Scientist: I have a 66-residue minibinder and its target, the crossover junction endodeoxyribonuclease RuvC from Acidobacterium capsulatum.

Target: MRIFGIDCGSEITGYGIVECPDGTPRSGQPDLRLIAFGGIRPAKKLTLAERLAFVHRELLTQLAAHQPDLVAVEEVFYSVNAKSALKLGHVRGVALLAAATAGLPIAEYAPLTIKSTVTGYGLAQKEQVQFMVARLLHMPEPPEPADAADALAIAICHIHHAQTIQAQQSR

Starting design: DYEEEASNLLKFILRLMREAKEKGEYKKLRYYAKQFINLLKNAKDEEVMSEETLEEYAKEAEEILQ

In silico complex, binder last:
Amino acid sequence: MRIFGIDCGSEITGYGIVECPDGTPRSGQPDLRLIAFGGIRPAKKLTLAERLAFVHRELLTQLAAHQPDLVAVEEVFYSVNAKSALKLGHVRGVALLAAATAGLPIAEYAPLTIKSTVTGYGLAQKEQVQFMVARLLHMPEPPEPADAADALAIAICHIHHAQTIQAQQSR
Amino acid sequence: DYEEEASNLLKFILRLMREAKEKGEYKKLRYYAKQFINLLKNAKDEEVMSEETLEEYAKEAEEILQ
Repeated sequence: MRIFGIDCGSEITGYGIVECPDGTPRSGQPDLRLIAFGGIRPAKKLTLAERLAFVHRELLTQLAAHQPDLVAVEEVFYSVNAKSALKLGHVRGVALLAAATAGLPIAEYAPLTIKSTVTGYGLAQKEQVQFMVARLLHMPEPPEPADAADALAIAICHIHHAQTIQAQQSR
Repeated sequence: DYEEEASNLLKFILRLMREAKEKGEYKKLRYYAKQFINLLKNAKDEEVMSEETLEEYAKEAEEILQ
């Protein structure tokens, strides 16, 4: 399976593609392969509509280039302030539209679930998540930009979840 | 249990530190030590470990760094 993770940041949209071979791993650990990752940073001179159009176009380009089986995103939690929530909501809406336009299923994961799955520690900070992404994908350094590392974490989280469901169903 | 989760991650990073030191990879050792210290601070701030346990982990890391 090939999973396209998206981190919907206000300034940078991160994406990361992770592949796990078909079949059930005998060790209980997925065999993760890094396919691609990057950050989408619209020019600051662009209007909001132009920035959103740019993000959408770039996401469609990456979806077409990598032909994933599913798009994974983080769940939005309204806790800080309305202005920040609106900015994240715009980009998240664009990411969901890109996936739907590509005809791809979408999975959503809570921040706690992503942290727990990737680090084994539910109270982990972003730095620990990014560190563990590099370890799990056998990277010499954490991915840059940090938004790409976060997107890869979301993709890894989905792979673990899908393997748990697959194991439960193979009885 | 967050204490057990944090402990497992701390032990994983300690293993990486020991391996880097054994191989003479001192740039990696410093990087892993920074990650270890950041996690200790997290565990302290979240109150998931006793001060005694935090001090024991700090001592293990210091011994590797000597």

How does the binder sit?

Colleague: Its first two helices lie against a target loop, G120 to L123, and the helix carrying Q128, F131, M132 and R135. Binder A6, L9, L39 and N42 gather around target Y121, while I13, L16, Y31, Y32 and Q35 meet target F131. All structures and binding effects here are computed, not measured, and may be mistaken.

Scientist: Taking that as the baseline, give a verdict on A6T: tighter, looser, or same binding?

Colleague: Much looser, by prediction. Binder A6, in the first helix, rests against target Y121, and the mutant has no reliable pose. Threonine's branched side chain probably needs more room than the ring leaves.

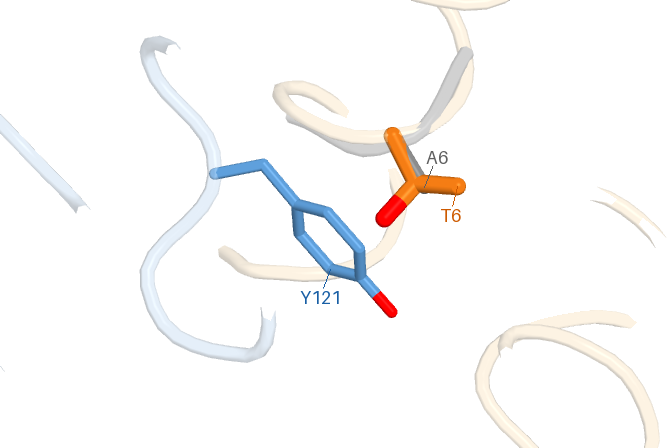
A6T beside target Y121, with the old side chain gray, the new one orange and target residues blue. Only one of the repeated predictions is pictured each time, with dashes for its possible hydrogen bonds; the discussion ignores those that don't recur across predictions.

Scientist: Does the Y31E mutant lose affinity for the target?

Colleague: Yes, a large loss is predicted. Y31, in the binder's second helix, lies against target F131 and P142. With glutamate, no convincing complex emerges, plausibly because a charged group replaces a ring suited to those nonpolar surfaces.

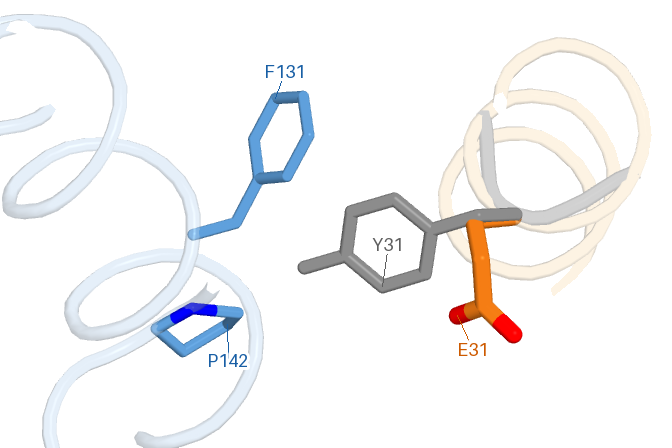
Y31E with target F131 and P142.

Scientist: Would ordering V48W give me a better binder than I have now?

Colleague: No, a far worse one is expected. V48 sits in a binder loop and only grazes target Y121 and L123. The mutant's placement is uncertain. Tryptophan may crowd the interface or disturb the binder's fold, but such light contacts don't settle it.

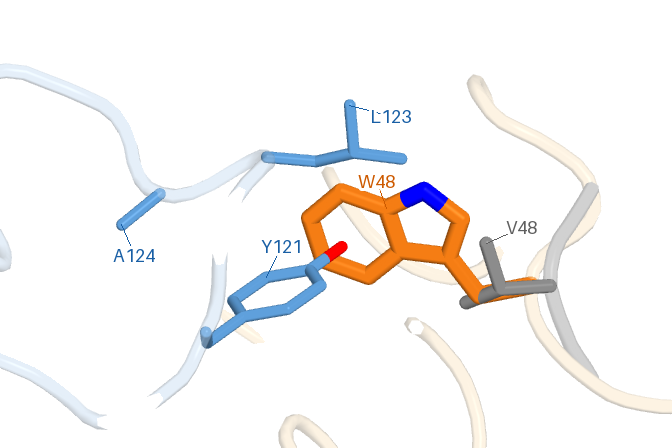
V48W near target Y121, L123 and A124.

Scientist: Tighter or looser binding after E5H?

Colleague: Predicted to be much looser. E5, in the binder's first helix, lies along target G120 and Y121 and hydrogen-bonds to the G122 backbone. Histidine instead contacts target T117, bonding to its backbone, and H160. The whole binder shifts: L9, F12 and I13 gain contacts with target T119, L136 and M132 respectively, but Y2 and A6 let go of the target loop. The gains apparently cannot replace that grip.

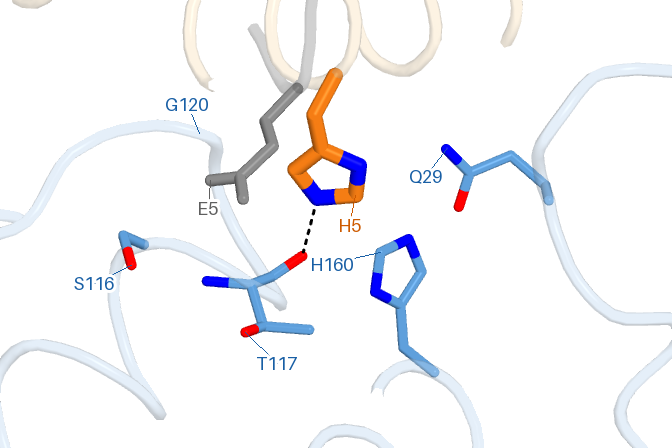
E5H near target T117, G120 and H160, with the old binder overlaid on the new pose.

Scientist: What's the verdict on L16R?

Colleague: Far looser, the prediction says. Binder L16, further along the first helix, touches target F131 and R135. The mutant finds no dependable binding position. Arginine likely spoils the nonpolar contact while bringing positive charge close to R135.

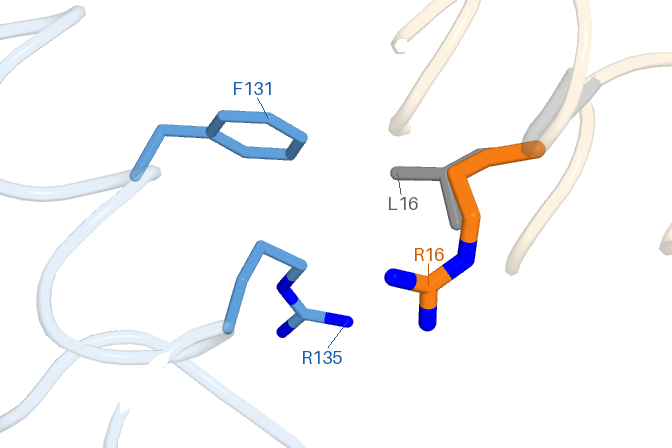
L16R with target F131 and R135.

Scientist: Does Y31N lose affinity?

Colleague: Yes, the predicted loss is large, and no pose is trustworthy. Asparagine is neutral, so charge alone is unlikely to explain the glutamate result. Both swaps remove the binder ring that covers target F131 and P142.

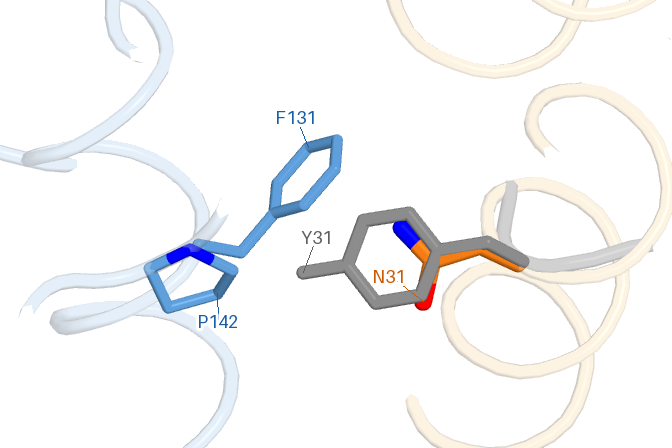
Y31N with target F131 and P142.

Scientist: Would A6L give me a better binder?

Colleague: No, a much worse one, as modelled. The alanine's contact with target Y121 gives way to an unsettled complex. Leucine is nonpolar and favors helices, so, taken with threonine, this points to limited space.

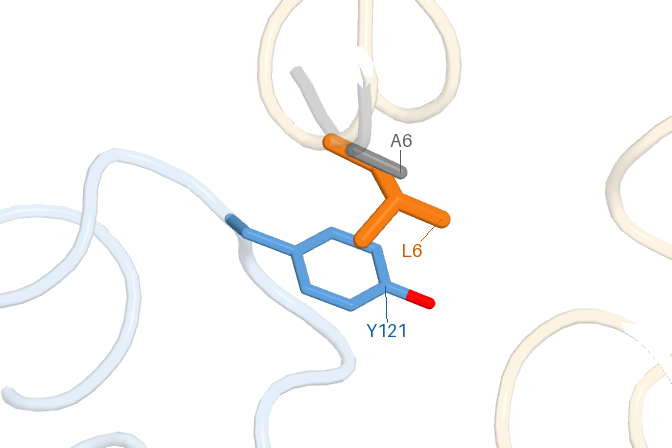
A6L beside target Y121.

Scientist: Tighter or looser after Q35M?

Colleague: Much looser is the prediction. Q35, in the binder's second helix, leans on target F131, and the mutant cannot be placed with confidence. Methionine should suit an aromatic neighbor, so that contact doesn't explain the loss. Perhaps the polar amide matters with target E127 nearby.

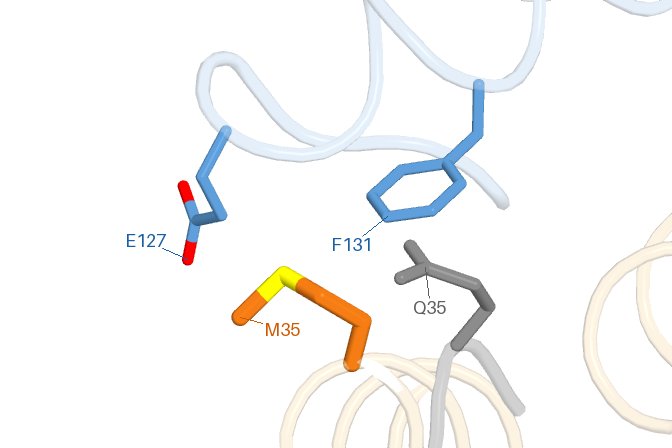
Q35M with target E127 and F131.

Scientist: Your verdict on Y2F?

Colleague: Predicted looser. Y2, at the start of the binder's first helix, covers target G122 and L123. Phenylalanine keeps only the L123 contact. The hydroxyl seems to help the side chain span the loop, although no hydrogen bond from it is evident.

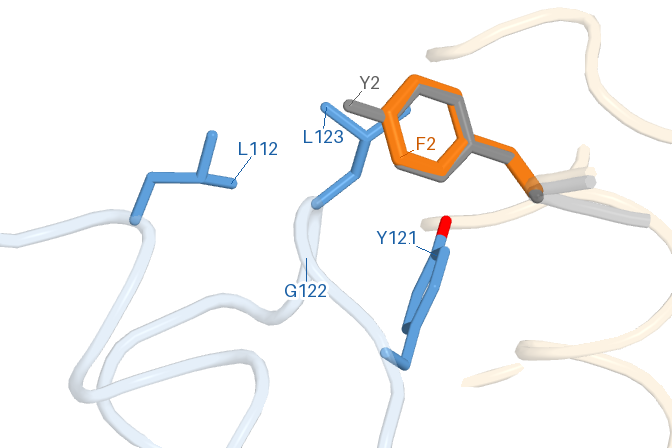
Y2F near target Y121, G122 and L123.

Scientist: Does N38L cost any affinity?

Colleague: No, predicted affinity is about the same. N38, in the binder's second helix, just brushes target Q128. Leucine rests against target E127 instead, but a nonpolar group probably gains little beside a carboxylate. The baseline stays.

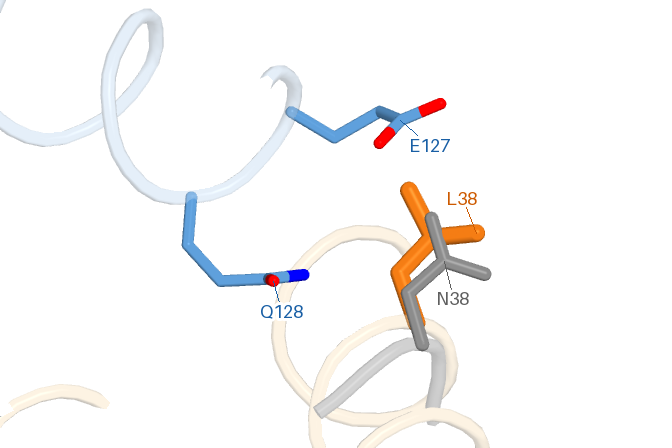
N38L with target E127 and Q128.

Scientist: Would ordering F12D get me a better binder?

Colleague: No, it is predicted to be far worse. F12, in the binder's first helix, sits against target M132 and R135, and the mutant has no credible pose. Aspartate could in principle pair with the arginine, but losing the ring's broad contact seems to matter more.

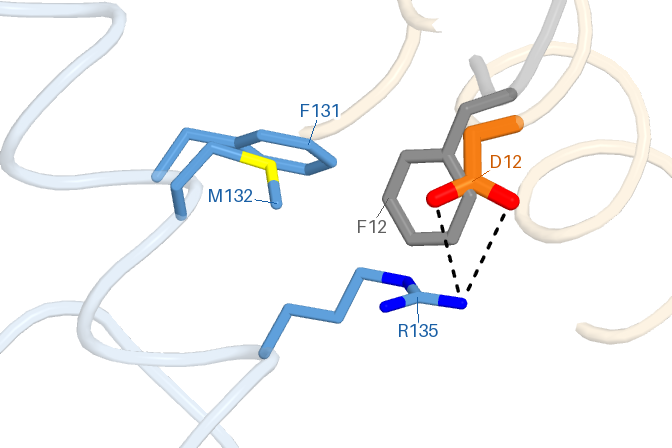
F12D with target F131, M132 and R135.

Scientist: Tighter or looser with N38S?

Colleague: Tighter, in the prediction. Where asparagine hardly reached target Q128, serine hydrogen-bonds to both E127 and Q128. Binder Q35 also gains a bond to E127, while binder N42 loses its contact with target Q125. A small hydroxyl appears to suit this polar patch better than asparagine or leucine. This mutant becomes the baseline.

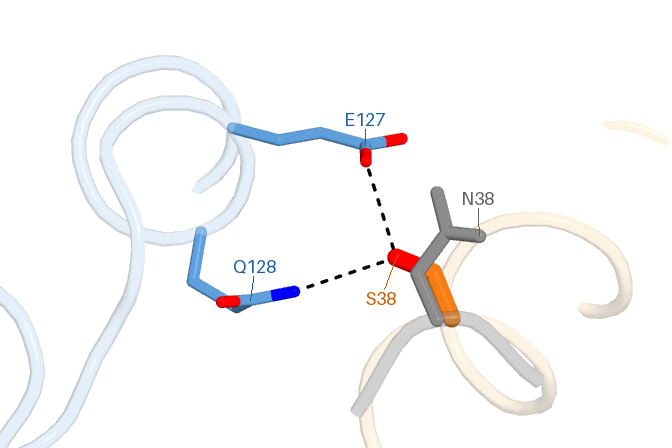
N38S with target E127 and Q128.

Scientist: And the verdict on E5M?

Colleague: Much looser than the new baseline, as computed, with no well-defined pose. Methionine's side chain cannot reproduce glutamate's hydrogen bond to the target G122 backbone. Histidine also gives up that bond, which suggests it anchors the binder.

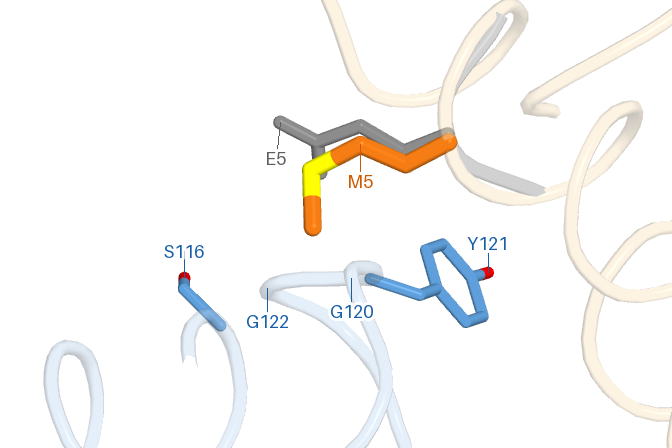
E5M near target G120, Y121 and G122.

Scientist: Does L9F lose affinity?

Colleague: No, it is predicted to gain. L9, in the binder's first helix, touches target Y121 and M132. Phenylalanine keeps both and also reaches target T119, Q128 and F131. The ring seems to fill a hollow between loop and helix that leucine only partly occupies. The baseline is now N38S+L9F.

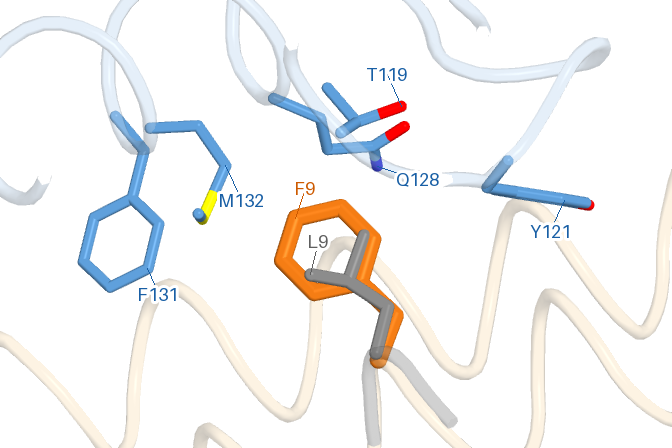
L9F among target T119, Y121, Q128, F131 and M132.

Scientist: Would A6G be a better binder to order?

Colleague: No, a worse one is expected. Without alanine's methyl, the position scarcely touches target Y121. Binder Y32 picks up a hydrogen bond to target R135, and binder N42 regains target Q125, evidently without compensating. Glycine can also loosen a helix. With larger residues faring worse still, alanine looks the best fit.

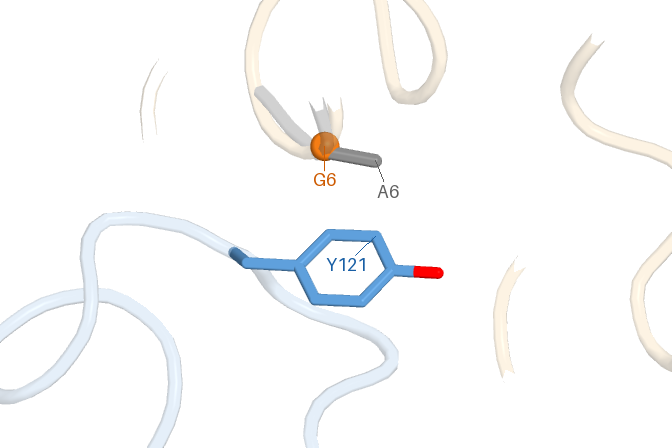
A6G beside target Y121.

Scientist: Tighter or looser after I13V?

Colleague: Neither, really, by prediction. I13, in the binder's first helix, presses on target F131, whereas the shorter valine only skims it. Other binder residues also cover that ring, which may explain the tolerance. The baseline keeps isoleucine.

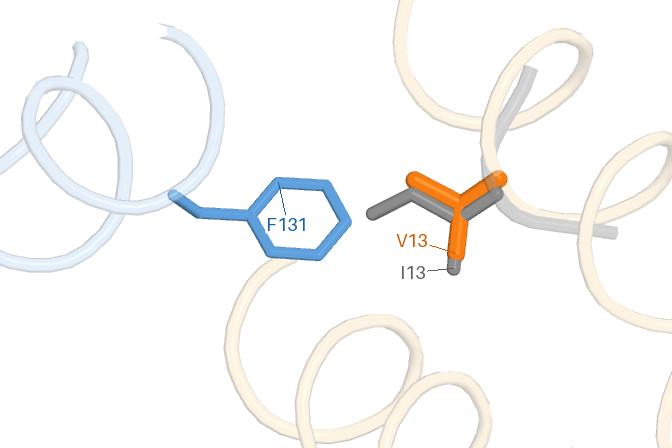
I13V beside target F131.

Scientist: Give a verdict on S38P.

Colleague: Far looser, as predicted. In the baseline, binder S38 hydrogen-bonds to target E127. Proline loses that bond and makes only glancing contact with target Q125 and Q128. Binder L16 comes off target F131, though binder Y32 gains a bond to target R135. Since leucine is tolerated without a hydroxyl, proline probably does extra harm by distorting the helix.

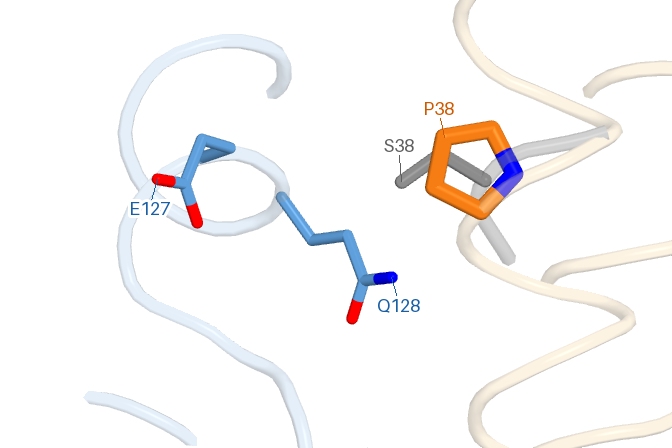
S38P with target E127 and Q128.

Scientist: Which design comes out best overall?

Colleague: N38S+L9F, which has a confidently modelled interface and is predicted to bind far better than the start.

Final design: DYEEEASNFLKFILRLMREAKEKGEYKKLRYYAKQFISLLKNAKDEEVMSEETLEEYAKEAEEILQ

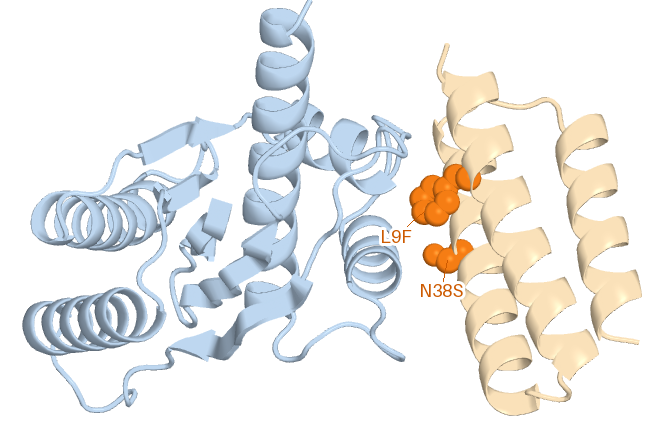
The final complex, with the target pale blue, the binder pale orange and the L9F and N38S side chains as orange spheres.

Scientist: So what does this target want from a binder?

Colleague: The predictions favor nonpolar cover over target Y121, F131 and M132, with polar contacts alongside. On the binder, that means phenylalanine at 9 and 12, tyrosine at 31 and leucine at 16, while 13 accepts isoleucine or valine. Along the target loop, they favor tyrosine at 2, glutamate at 5 for the G122 backbone, and alanine at 6 against Y121. Glutamine at 35 and serine at 38 supply hydrogen bonds to target E127. Binder Y32, L39, N42 and E46 also make contact, but no swap tests them.

The changes to avoid are charged or small polar residues at 12, 16 and 31, losing the polar side chains at 5 and 35, growing or shrinking position 6, tryptophan at 48 and proline at 38.